# Variants of a minibinder against RaiA

The target was the ribosome-associated translation inhibitor RaiA from Verrucomicrobiota.

Target sequence: MTTTMRLNVQHLNIRSLDTLDSWVEKQIFALGRARQIDEANIRLVRLEDASPAYQVNVHLVTPGPDVYAETRDHTLRAAFAKAMAQLRGQITSRTTKRLQRLKSNIKARRGG

Starting binder sequence: SNAERIEIEEFADIMVDGLKMGGNVEKIAEDAVDFAKSFGGKAKKALIIFKKRFEKLMKENAGNPEVVKGIKKVIARLEKEIAKQ

Structure prediction before any mutation:
Amino acid sequence: MTTTMRLNVQHLNIRSLDTLDSWVEKQIFALGRARQIDEANIRLVRLEDASPAYQVNVHLVTPGPDVYAETRDHTLRAAFAKAMAQLRGQITSRTTKRLQRLKSNIKARRGG
Amino acid sequence: SNAERIEIEEFADIMVDGLKMGGNVEKIAEDAVDFAKSFGGKAKKALIIFKKRFEKLMKENAGNPEVVKGIKKVIARLEKEIAKQ
């Protein structure tokens, strides 16, 4: 079995640099420490006629339900940081709920 | 233009974040040069804007010796390219 995450980074009106992609990749891999991520699809967008001008879309494919974030801010770094915070919250909450449900099921069997 | 300066400064900020996360200094330096050269006739100006931003970021990160070391290497590469222009 492979544990390699498939990572796809798309850029719209933002220059594509290996350093930018590596910066994205490292932060997505950090999310993967809390929960297995099979595929991550990231879109980095500079909107020509909007304020805030930067949008980040992230779609994570996991063994469970997909996780999604869409954020905007005045810089790419800020938009991406918001997206990471949203994703981190969703992943942490699901992990905590799954563990609590498992522990409750074990206790109910003993008590019962 | 002001939009171009802002874009260069944003990429410099991202590159320093990359150094903080253990990024490849040599690759970051070459990406900065390549990005600046994409401005064609304005390449020298772009390189200078990059260098000034990295100098500011070095002061802001003075408490992190590994990041400062990386930034100094990036600045050195930018200076070498500026001399060629």

Every structure and binding outcome described here was computed, and none was measured.

## 1. D31I

We began in the binder's second helix with D31I, and predicted binding was far weaker. In the starting design, our first parent, Asp31 lay against target Thr19 and hydrogen-bonded to both its side chain and its backbone. With isoleucine, the binder could not be placed reliably on the target. A hydrocarbon side chain cannot make those bonds, which probably explained the loss. We kept the parent.

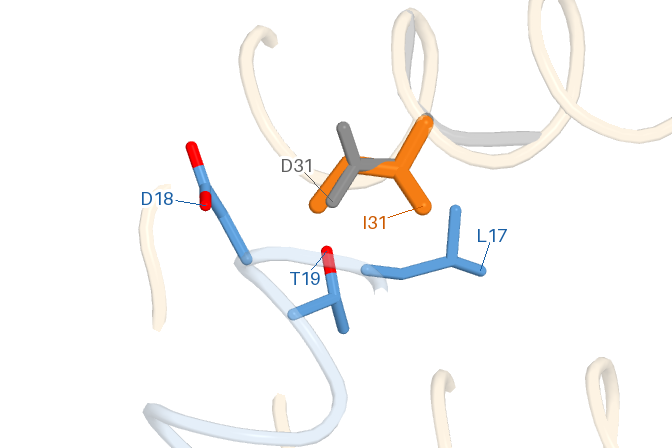
D31I laid onto the parent's pose, with the old side chain in gray, the new one in orange, and target Leu17, Asp18 and Thr19 in blue. Here and below, any dashes link polar atoms that lie close in one sampled model; only those that persist from model to model count as bonds in the text.

## 2. M15Q

M15Q, in the first helix, was strongly disfavored by the calculation. Binder Met15 had rested against target Thr19, whereas the glutamine variant found no convincing binding position. Glutamine is similar in length but ends in a polar amide, which may have been costly to shield from water here. Methionine stayed.

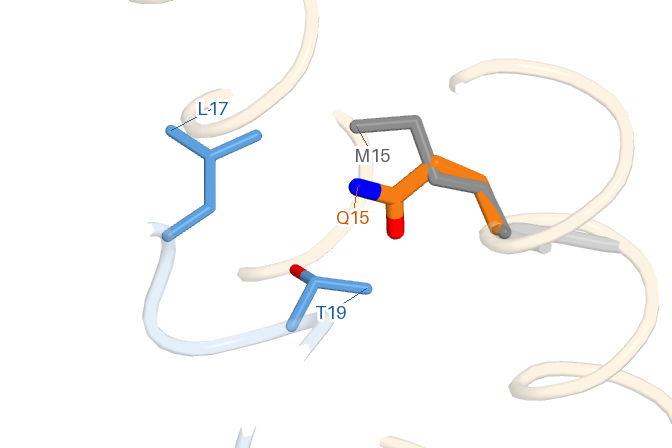
M15Q superimposed on the parent's pose, near target Leu17 and Thr19.

## 3. G18A

With G18A, also in the first helix, computed binding went up sharply. Binder Gly18 had only grazed target Trp23, and alanine brushed both Trp23 and Thr19. Such light contacts hardly accounted for so large a gain. Alanine favors a helix much more than glycine does, so it may have steadied this stretch while filling a little space. This variant became the parent.

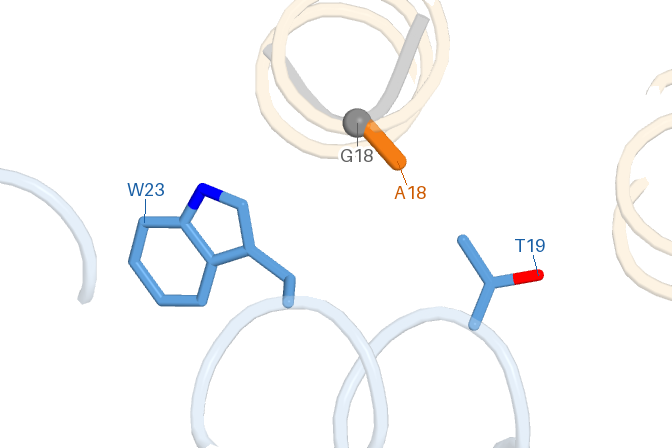
G18A beside target Thr19 and Trp23.

## 4. D13A

The first-helix mutation D13A came out far behind in the prediction. Alanine still touched target Arg77, as aspartate had, but neighboring binder Ile14 lost its contact with target Leu20. Removing a negative charge beside the arginine may have weakened their attraction and let the helix shift. We retained Asp13.

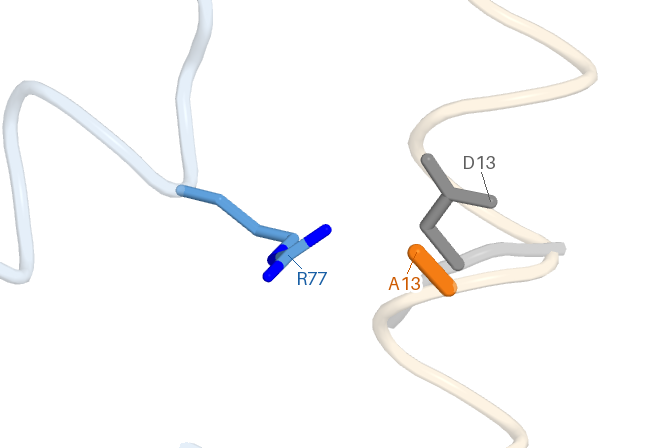
D13A next to target Arg77.

## 5. D34K

Reversing a charge in the second helix with D34K made predicted binding stronger. Binder Asp34 had made no consistent contact with the target, while lysine reached target Leu17. Lysine carries its charge at the end of a hydrocarbon chain that can lie against a leucine, although the change in charge could also have helped. The mutation joined G18A in the parent.

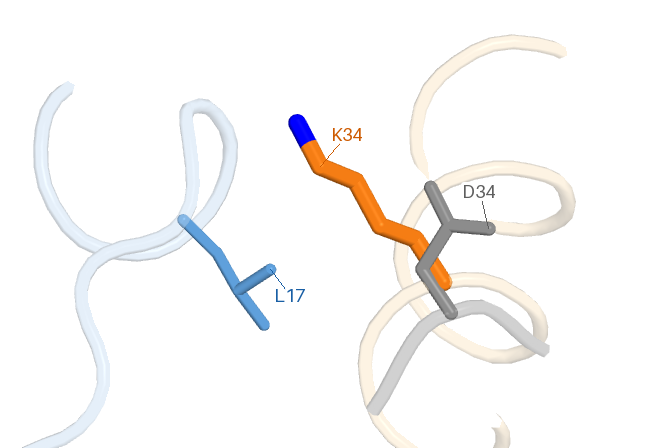
D34K with target Leu17.

## 6. I14V

Back in the first helix, I14V sent computed binding steeply down. Binder Ile14 had nestled among target Leu20, Trp23 and Arg77. Valine, one carbon smaller, no longer reached Leu20, and binder Lys34 also lost touch with target Leu17. This largely hydrophobic patch seemed to need the extra reach of isoleucine, which we kept.

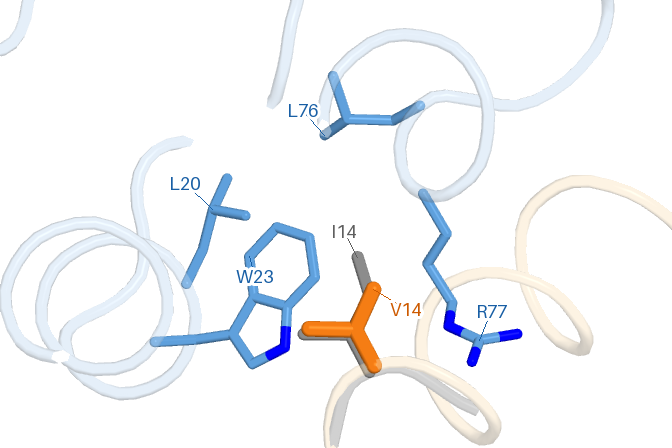
I14V among target Leu20, Trp23, Leu76 and Arg77.

## 7. D13E

D13E left predicted binding essentially unchanged. Glutamate preserved the binder's contact with target Arg77 and added a salt bridge to it, without an evident net benefit. Taken with the alanine variant, this suggested that negative charge mattered more here than side-chain length. The parent kept its aspartate.

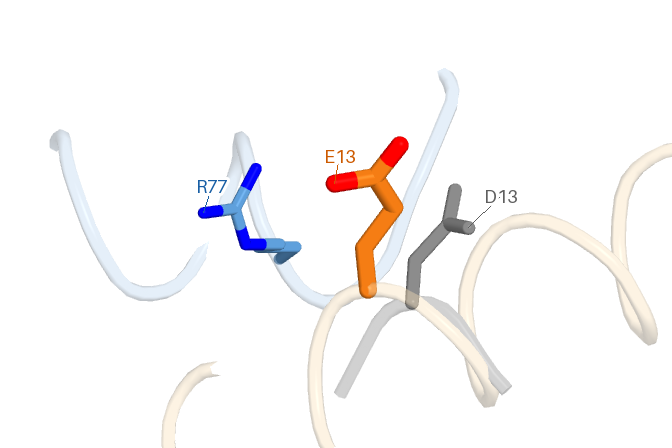
D13E alongside target Arg77.

## 8. K69A

In the fourth helix, K69A came out about level with the parent in the prediction. Neither lysine nor alanine engaged the target consistently, so the lost charge presumably mattered little to the interface. The mutation was not carried forward.

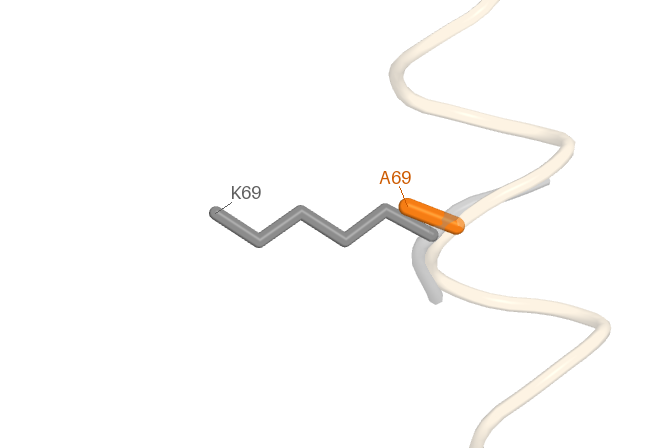
K69A, with no target residue near enough to show.

## 9. D31L

The calculation heavily disfavored D31L, in the second helix. In this parent, Asp31 touched target Leu17 and Thr19 and still hydrogen-bonded to the side chain and backbone of Thr19. Leucine, like isoleucine before it, gave no dependable model of the complex. Two differently shaped hydrophobic residues had now fared alike, pointing to the missing hydrogen bonds as the likely cause. Asp31 remained.

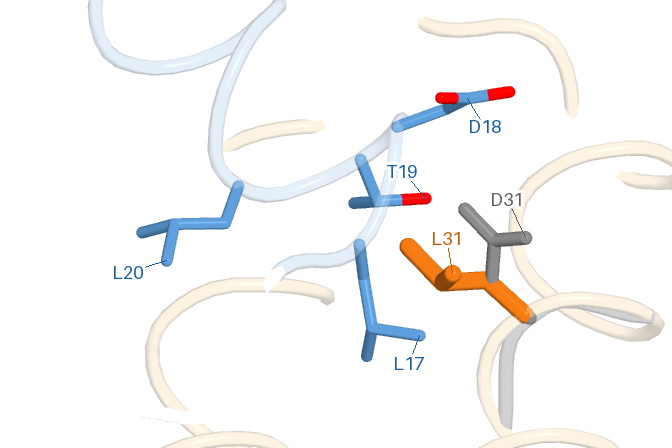
D31L overlaid on the parent's pose, with target Leu17, Asp18, Thr19 and Leu20.

## 10. F54L

Computed binding hardly moved with F54L, in the third helix. Neither side chain had a lasting contact with the target. Elsewhere, binder Ile14 lost its contact with target Arg77, apparently at little cost. We continued with the same parent.

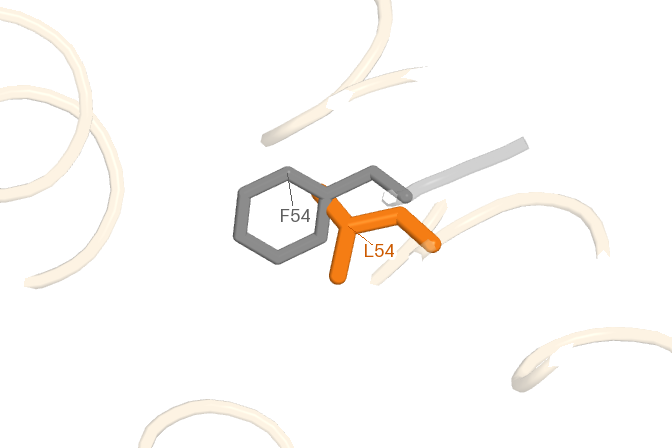
F54L, with no target residue within drawing distance.

## 11. D17F

Predicted binding was much weaker with D17F, in the first helix. Binder Asp17 had formed a salt bridge with target Arg77, and with phenylalanine the binder's placement became uncertain. The mutation removed a charge and introduced a bulky ring at once, and either could have been responsible. It was set aside.

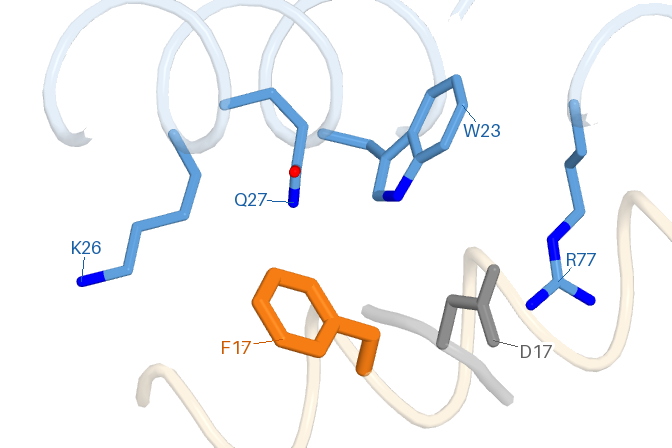
D17F near target Trp23, Lys26, Gln27 and Arg77.

## 12. K52S

K52S, in the third helix, was neither favored nor disfavored by the calculation. The long, charged lysine had no regular partner on the target, and the small, polar serine found none either, which fit the neutral outcome. Lys52 stayed in the binder.

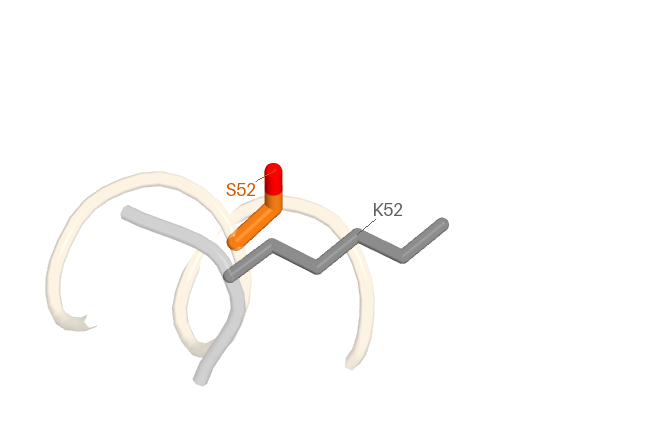
K52S, with no target residue close enough to appear.

## 13. I28Y

The second-helix variant I28Y fell far behind the parent in the prediction. Binder Ile28 had sat against target Thr19, but tyrosine yielded no trustworthy bound arrangement. Its large ring may not have fit where the binder's helix met the target's. We kept isoleucine.

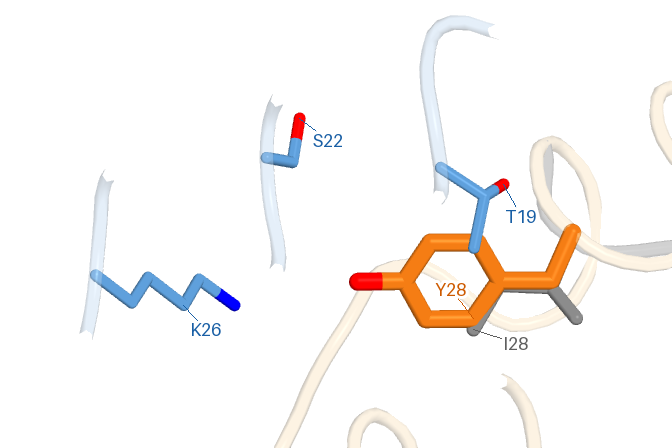
I28Y placed on the parent's pose, beside target Thr19, Ser22 and Lys26.

## 14. I28R

At the same position, I28R drove computed binding far down. Where isoleucine had met target Thr19, arginine left the complex too uncertain for us to read its contacts. Both replacements were larger and more polar than isoleucine, suggesting a preference for a compact hydrophobic side chain. The parent was unchanged.

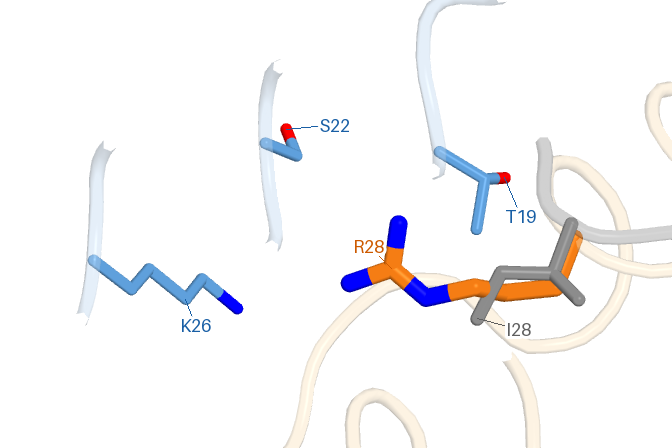
I28R with target Thr19, Ser22 and Lys26.

## 15. E10D

E10D, in the first helix, was strongly favored by the calculation. Binder Glu10 had lain against target Thr75 and Leu76 and hydrogen-bonded to the backbone of Leu76 and Arg77. Aspartate did all the same things, so these contacts alone did not explain the gain. Elsewhere, the backbone of binder Ser38 gained a hydrogen bond to target Arg15.

Target Leu76 and Arg77 sat at the start of a helix, where exposed backbone NH groups commonly welcome a carboxylate. The shorter, less flexible acid may have capped that helix at a lower cost in motion, or let the binder settle closer. This variant became the parent.

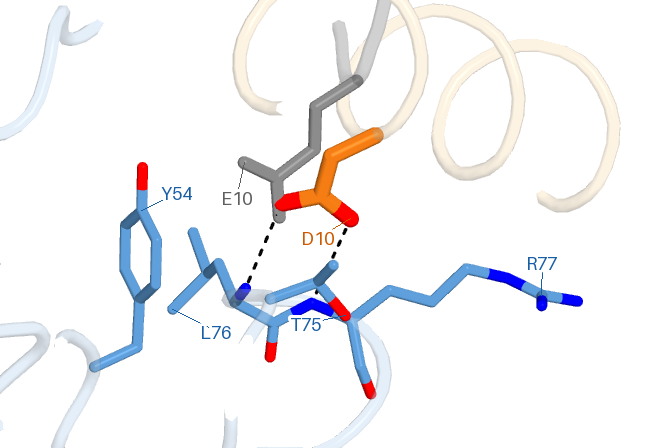
E10D with target Tyr54, Thr75, Leu76 and Arg77.

## 16. D17W

With D17W in the first helix, predicted binding became far weaker. In this parent, Asp17 hydrogen-bonded to target Trp23 and formed a salt bridge with Arg77. Tryptophan traded those polar interactions for packing against target Trp23 and Gln27.

The effects spread along the binder's helix: Asp10 lost its packing against target Leu76, Ile14 against target Leu20, and Met21 against target Trp23. The ring may have pushed the helix out of place. Together with the phenylalanine result, this argued for a small acid here, and we retained Asp17.

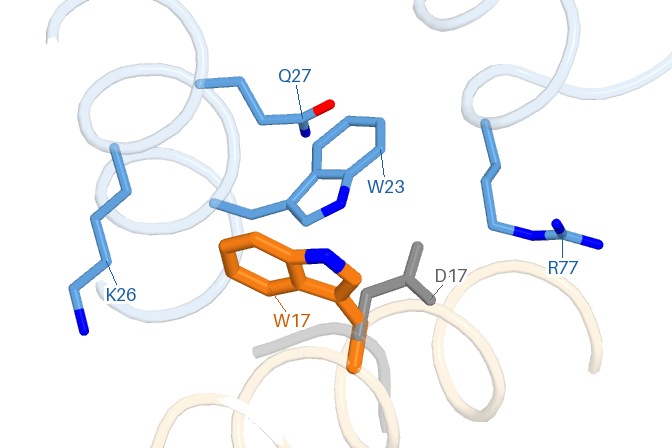
D17W among target Trp23, Lys26, Gln27 and Arg77.

## 17. R53K

R53K, in the third helix, made no appreciable difference to computed binding. The mutation preserved the positive charge, and neither residue stayed in contact with the target. It was not adopted.

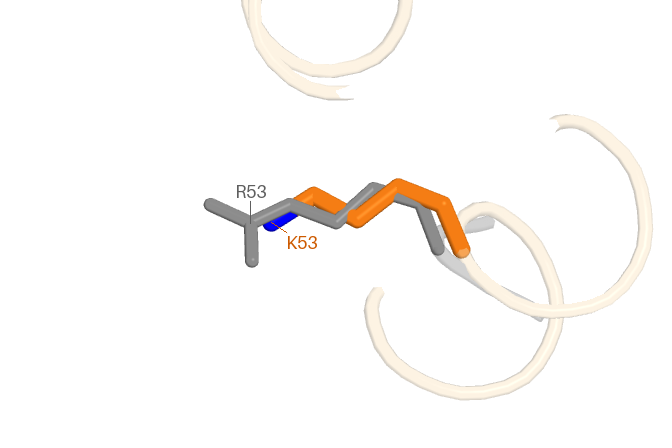
R53K, with no target residue close enough to be included.

## What the predictions favored against RaiA

The best design combined E10D, G18A and D34K, and its predicted binding was far stronger than that of the starting design.

Final binder sequence: SNAERIEIEDFADIMVDALKMGGNVEKIAEDAVKFAKSFGGKAKKALIIFKKRFEKLMKENAGNPEVVKGIKKVIARLEKEIAKQ

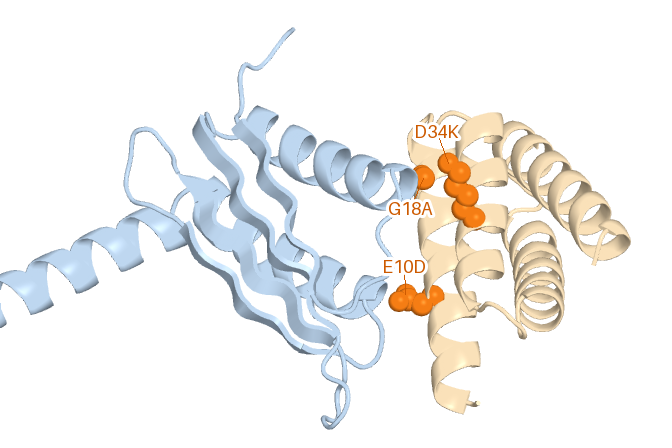
The final complex, with the target in pale blue, the binder in pale orange, and the side chains changed by E10D, G18A and D34K as orange spheres.

The final interface was modelled with confidence, and the binder's first two helices carried it. Along the first, the predictions favored acids: a short Asp10 against the backbone of target Leu76 and Arg77, either acid at position 13 beside target Arg77, and Asp17 linking target Arg77 and Trp23. Among these they favored nonpolar residues, with Ile14 reaching target Leu20, methionine over glutamine at position 15, and alanine over glycine at position 18.

On the second helix, the predictions favored Asp31 for hydrogen bonding to target Thr19, a compact hydrophobic residue at position 28, and lysine over aspartate at position 34. The earlier contacts of binder Met15, Ile28 and Lys34 were not prominent in the final model, so their exact roles remained less certain.

Other binder residues took part but were never varied. Phe11, Phe35 and Phe39 together covered target Arg15, Leu17 and Leu20, while binder Met21 lay against target Trp23 and Lys26. Binder Glu7 formed salt bridges with target Arg15 and Arg46, binder Lys27 paired with target Asp18, and binder Ser38 hydrogen-bonded to target Arg15.

The changes to avoid in the binder, according to the predictions, were replacing the acids at 13, 17 or 31 with nonpolar residues, shortening Ile14, making position 15 polar, and putting a large, more polar side chain at 28. The mutations tried in the third and fourth helices, away from the target, left predicted binding about where it was.